Q: What surface does this minibinder cover on its target, a DUF3145 domain-containing protein from Kocuria?

Target: MTTTVLTPDHVLQAAEEALDRARRSYARKLLRLVAAELTRRHPDAVRLDVLGHDGDQEFFVDALRDAAGDYVWGDPGRVVVVRETADDELGGTVTVAARDVRELVGRALDAYAGPLERLLRHDEQSDTYWLDLTAP

Starting binder: PSKEEIFEEFVSVLRYLRQRSRNPERVKEMVSWFKEFFRMYKRGASAEELERVLEEFEERVLYNQ

A: Two binder helices lie across strands bearing the target's hydrophobic Leu51 and Phe60, bordered by acidic residues. Every contact and binding effect here is predicted from modeled structures, not measured.

Q: Before I order a binder with lysine 28 to isoleucine and arginine 39 to phenylalanine, does that hurt binding?

A: Yes, predicted binding suffers badly, and no reliable pose emerges. Losing Arg39's salt bridge to target Asp56, or Lys28's packing against target Ser126 and Asp127, may contribute.

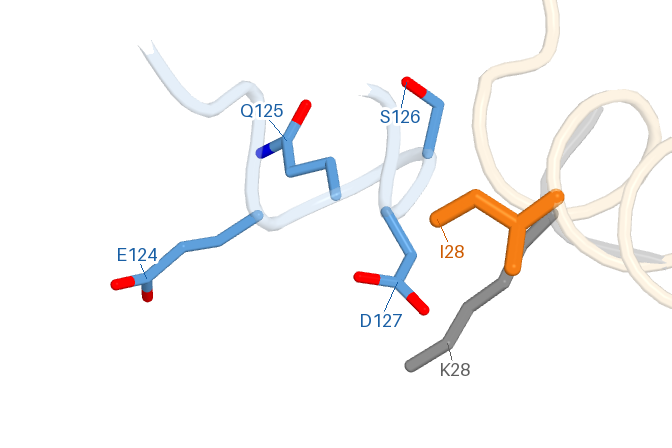
Lysine 28 to isoleucine near target Ser126 and Asp127, with the old side chain gray, the new orange and target residues blue. Each close-up shows one of several predicted models, with close polar atoms joined by dashes; a bond that most other predictions lack is treated as absent in the text.

Q: True or false: arginine 18 to histidine with glutamine 19 to asparagine would boost affinity.

A: False; predicted affinity goes down. The pose is uncertain, but short, mostly neutral histidine probably cannot replace Arg18's salt bridges to target Asp49 and Asp62.

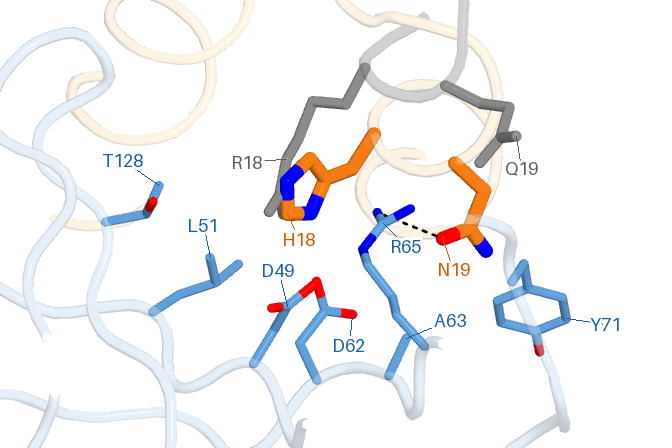
Arginine 18 to histidine and glutamine 19 to asparagine near target Asp49, Asp62 and Tyr71.

Q: Any penalty from proline 24 to tryptophan, lysine 35 to leucine and lysine 42 to asparagine?

A: Yes, a large predicted penalty. The original residues touch target Gln125, Asp127 and Glu58, respectively; without a dependable pose, the cause stays open.

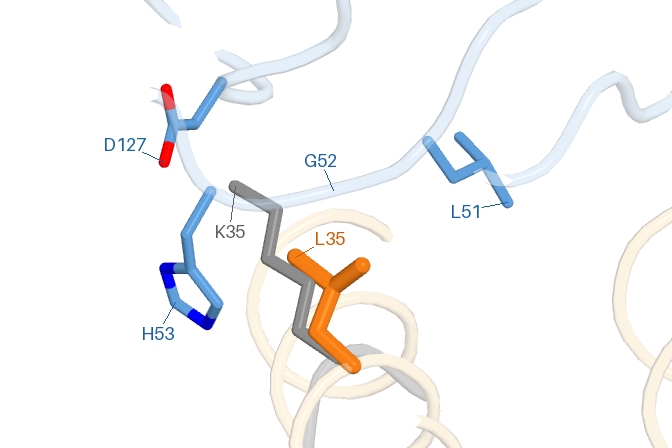
Lysine 35 to leucine near target His53 and Asp127.

Q: Should leucine 14 to phenylalanine with glutamine 19 to phenylalanine bind worse than the start?

A: No, it should bind far better, and becomes the current lead. Phe14 packs against target Leu51, which Leu14 only grazed, suggesting a better-filled hydrophobic gap. Phe19 keeps contact with target Tyr71 but loses a hydrogen bond to Asp70, while binder Arg15 gains a salt bridge to target Asp75. Neither mutation earns sole credit.

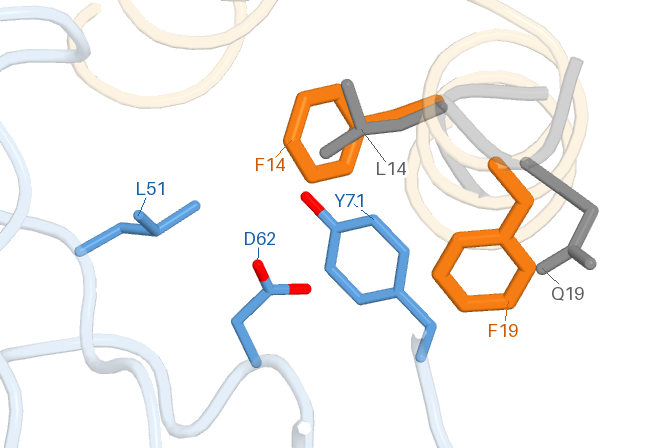
Leucine 14 and glutamine 19, each to phenylalanine, near target Leu51 and Tyr71.

Q: Say we add glutamate 9 to arginine, phenylalanine 19 to asparagine and valine 61 to phenylalanine. Gain, loss or no real change?

A: A predicted gain, and all three carry forward into the current lead. Asn19 still rests against target Tyr71, and binder positions 9 and 61 make no lasting target contact before or after, so contacts don't explain it.

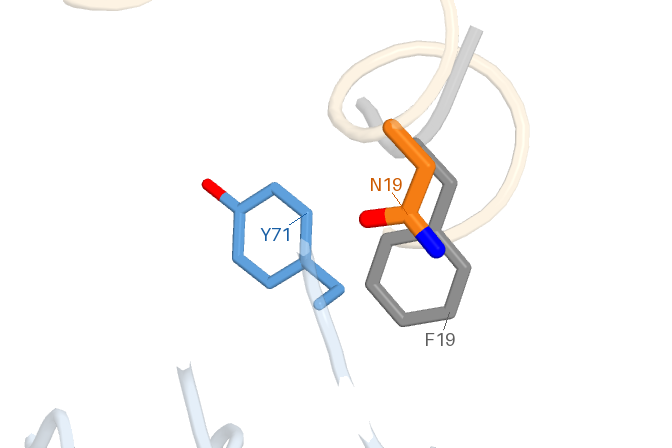
Phenylalanine 19 to asparagine beside target Tyr71.

Q: Before I order phenylalanine 14 to leucine with phenylalanine 38 to histidine, does binding suffer?

A: Yes, severely, by prediction, leaving no trustworthy pose. The rings covered target Leu51 and Glu58 through Phe60, so lost hydrophobic packing is plausible.

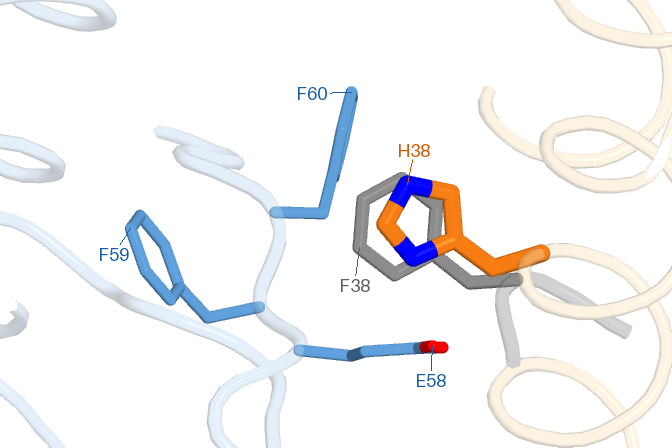
Phenylalanine 38 to histidine near target Glu58, Phe59 and Phe60.

Q: True or false: asparagine 19 to glutamine with lysine 42 to methionine would raise affinity.

A: False; computed affinity drops sharply. The binder's placement is unclear, but uncharged methionine cannot keep Lys42's salt bridge to target Glu58, which may matter.

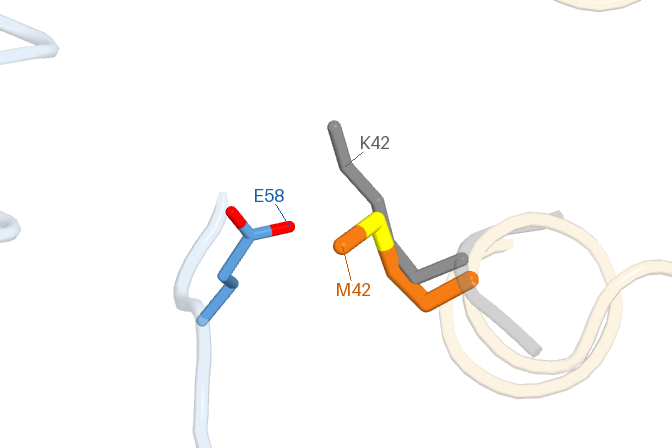
Lysine 42 to methionine beside target Glu58.

Q: Any penalty from asparagine 19 to glutamine with phenylalanine 38 to histidine?

A: Yes, a heavy one is predicted. Gln19 retains target Tyr71, but His38 only brushes target Glu58 and Phe59, and both it and binder Phe7 lose target Phe60. The hydrophobic center appears to loosen.

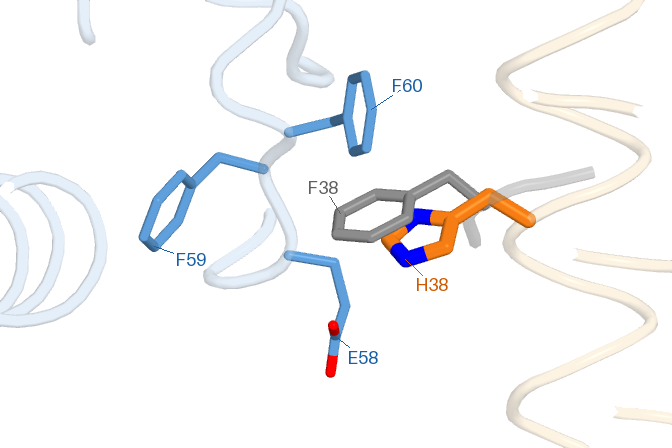
Phenylalanine 38 to histidine beside target Glu58 through Phe60.

Q: Should glutamate 8 to alanine, arginine 15 to asparagine and arginine 18 to lysine bind worse than the current lead?

A: Yes, it should bind far worse, and no clear pose forms. Both arginines paired with target Asp62, and Arg15 also with target Asp75; shorter replacements may not sustain that network.

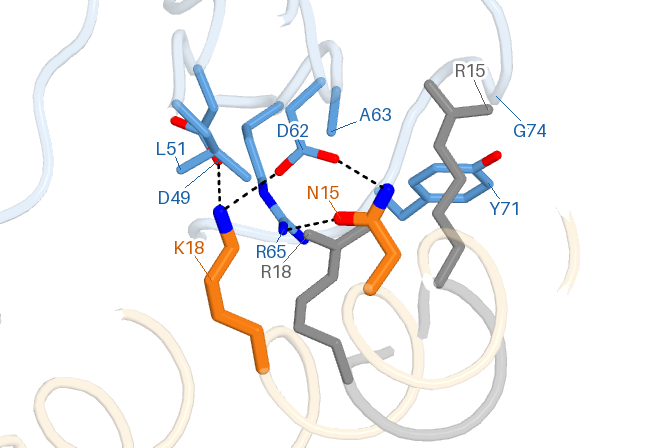
Arginine 15 to asparagine and arginine 18 to lysine near target Asp62 and Tyr71.

Q: Say we introduce valine 31 to alanine, phenylalanine 34 to asparagine and lysine 35 to glutamate. Gain, loss or neither?

A: A large predicted loss, with the pose unresolved. This step removes a ring from target Leu51 and Phe60, and Glu35 could repel target Asp127, the lysine's former partner.

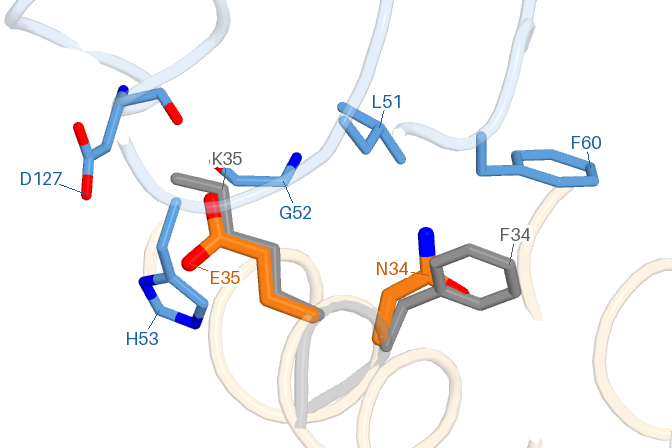
Phenylalanine 34 to asparagine and lysine 35 to glutamate near target Leu51, Phe60 and Asp127.

Q: Before glutamate 8 to lysine and arginine 18 to aspartate go on my order sheet, do they hurt?

A: Yes, modeled binding suffers greatly. No convincing pose remains, perhaps because Asp18 would repel target Asp62, which arginine attracted.

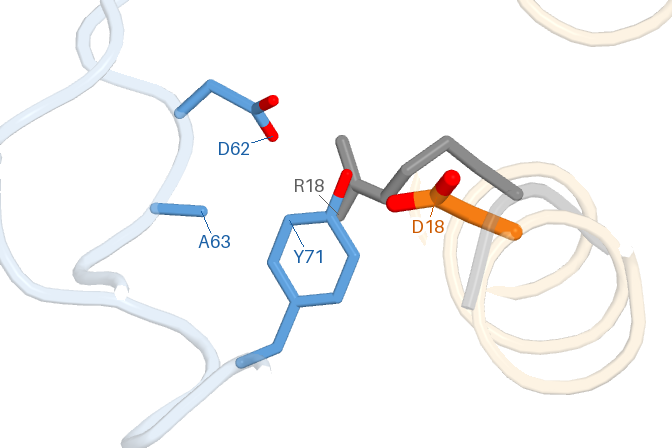
Arginine 18 to aspartate near target Asp62 and Tyr71.

Q: True or false: asparagine 19 to methionine with phenylalanine 38 to tryptophan would improve affinity.

A: False; predicted affinity falls steeply. Met19 shifts from target Tyr71 to Trp73. Trp38 keeps target Phe59 and Phe60 and hydrogen-bonds to Glu58's backbone, yet binder Arg15 leaves Phe60. Extra bulk may disturb the fit.

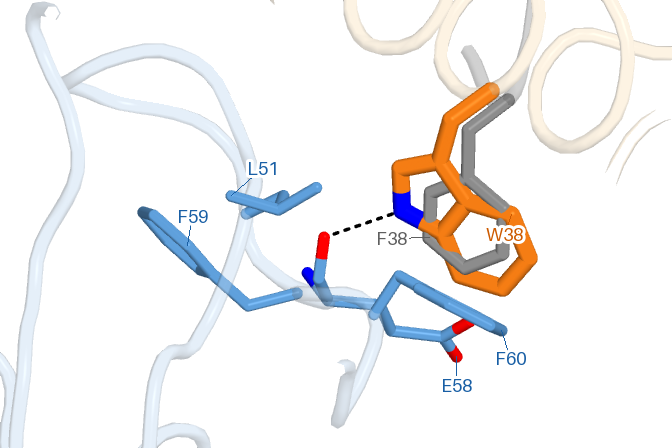
Phenylalanine 38 to tryptophan near target Glu58 through Phe60.

Q: Any penalty from lysine 3 to proline with phenylalanine 14 to tyrosine?

A: None predicted, and no bonus either, so the current lead stays. Binder position 3 remains outside the interface. Tyr14 trades packing against target Leu51 for a hydrogen bond to Asp62, possibly an even exchange.

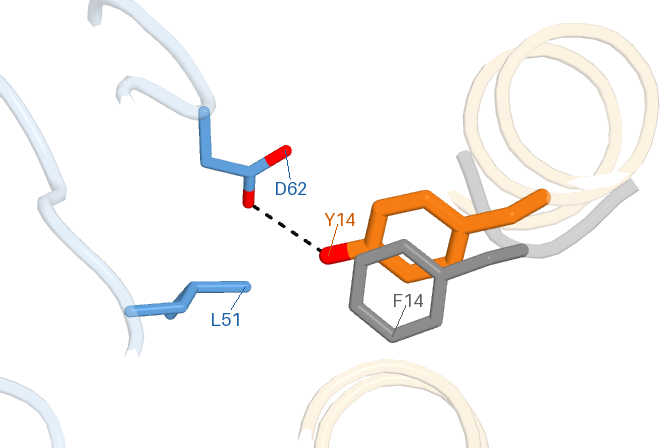
Phenylalanine 14 to tyrosine near target Leu51 and Asp62.

Q: Should asparagine 19 to histidine with phenylalanine 38 to histidine bind worse than the current lead?

A: Yes, far worse is expected. His19 adds target Trp73 to its Tyr71 contact, while His38 keeps target Phe59 and Phe60 but loses Glu58. A polar ring may suit that aromatic patch poorly.

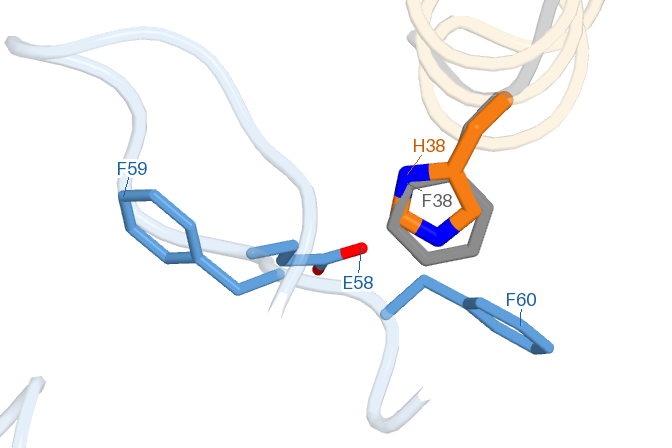
Phenylalanine 38 to histidine alongside target Glu58, Phe59 and Phe60.

Q: Say we engineer in phenylalanine 14 to tyrosine and lysine 28 to phenylalanine. Gain, loss or neither?

A: No real predicted change, so neither is kept. Tyr14 again bonds to target Asp62, and Phe28 reaches target Gln125 as well as Ser126. Losses elsewhere, including binder Phe38's contact with target Glu58, may offset this.

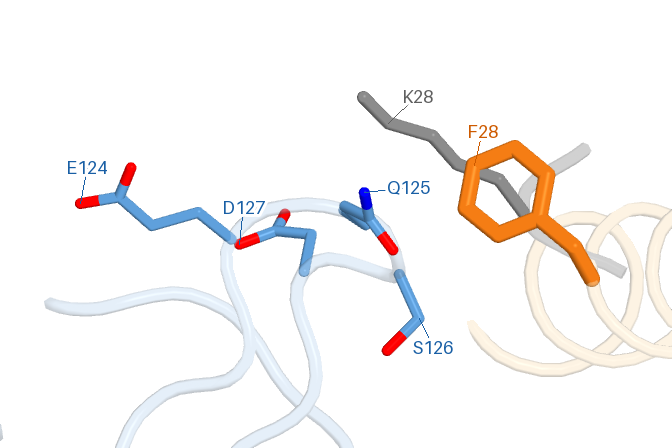
Lysine 28 to phenylalanine near target Gln125 and Ser126.

Q: Before I order lysine 35 to valine with arginine 39 to methionine, does that hurt?

A: No, it's predicted to be essentially neutral, and the current lead stands. Salt bridges to target Asp127 and Asp56 disappear, but Val35 still lies against target Leu51 through His53, and Met39 against target Asp56 and Glu58. Packing apparently suffices here.

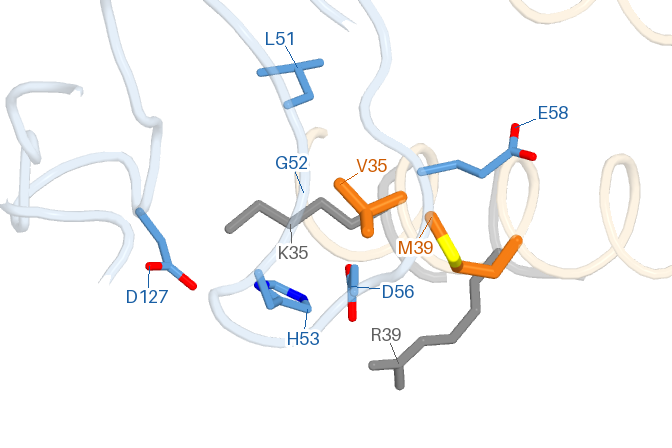
Lysine 35 to valine and arginine 39 to methionine near target His53, Asp56 and Asp127.

Q: True or false: proline 24 to serine, lysine 35 to glutamate and phenylalanine 38 to leucine would boost affinity.

A: False; computed affinity plunges, without a credible pose. Repulsion from target Asp127 and lost aromatic packing against target Phe60 are both possible causes.

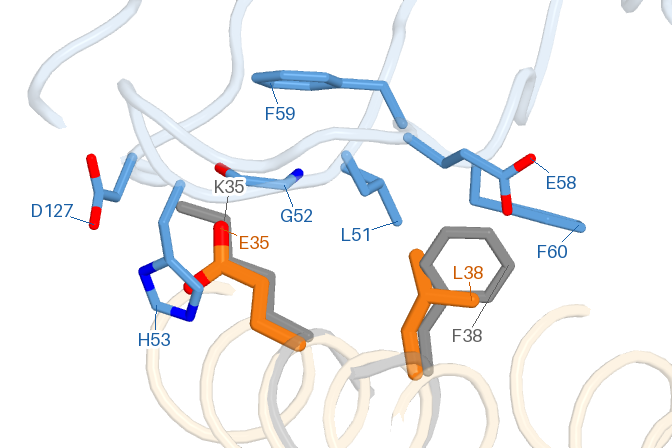
Lysine 35 to glutamate and phenylalanine 38 to leucine near target Phe60 and Asp127.

Q: Any penalty from phenylalanine 14 to tryptophan, valine 31 to lysine and lysine 35 to serine?

A: Yes, a large modeled penalty. Trp14 keeps target Leu51 and Lys31 takes over the bridge to target Asp127, but Ser35 scarcely reaches target Gly52 and His53. Binder Arg15 and Arg18 lose bridges to target Asp75 and Asp62, respectively, perhaps outweighing the additions.

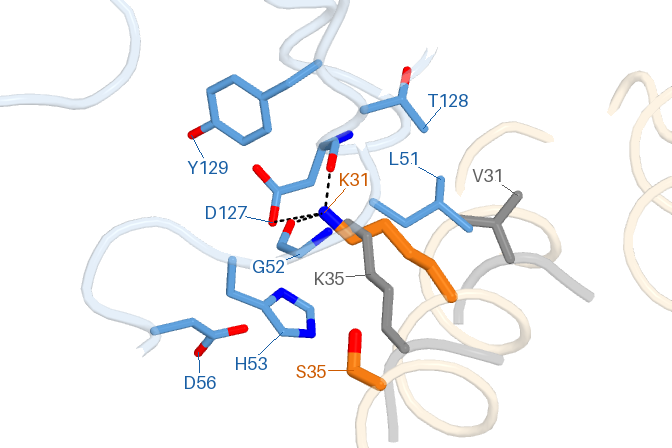
Valine 31 to lysine and lysine 35 to serine near target Gly52, His53 and Asp127.

Q: Which design comes out best?

A: The one from step five, carrying Arg9, Phe14, Asn19 and Phe61. Its interface is confidently modeled, and it is predicted to bind far better than the start.

Final binder: PSKEEIFERFVSVFRYLRNRSRNPERVKEMVSWFKEFFRMYKRGASAEELERVLEEFEERFLYNQ

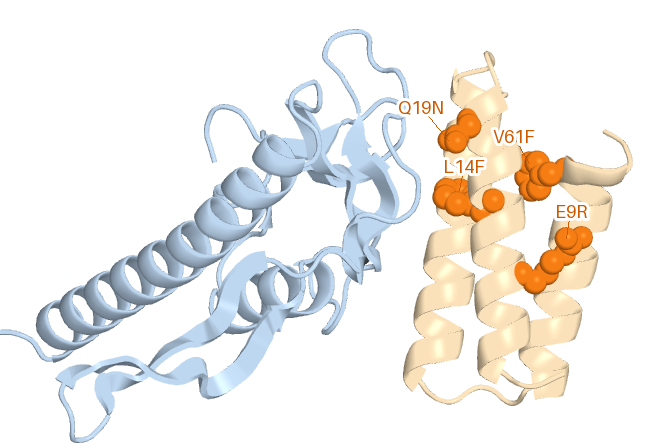
The final complex, with the target pale blue, the binder pale orange and side chains differing from the start as orange spheres.

Q: What does this target want from a binder?

A: The predictions favor a hydrophobic center, with binder Phe7, Val11, Phe14, Phe34 and Phe38 covering target Leu51 and Phe60; tyrosine also seems tolerated at 14. Beside it, they favor binder Arg15 and Arg18 against target Asp62, Asn19 against target Tyr71, and possibly Lys42 against target Glu58. Binder positions 35 and 39 can exchange their salt bridges for valine and methionine packing.

They disfavor acidic residues at binder positions 18 and 35, and replacing Phe34, Phe38, Arg15 or Arg18. Every step combines mutations, so these individual preferences remain inferences.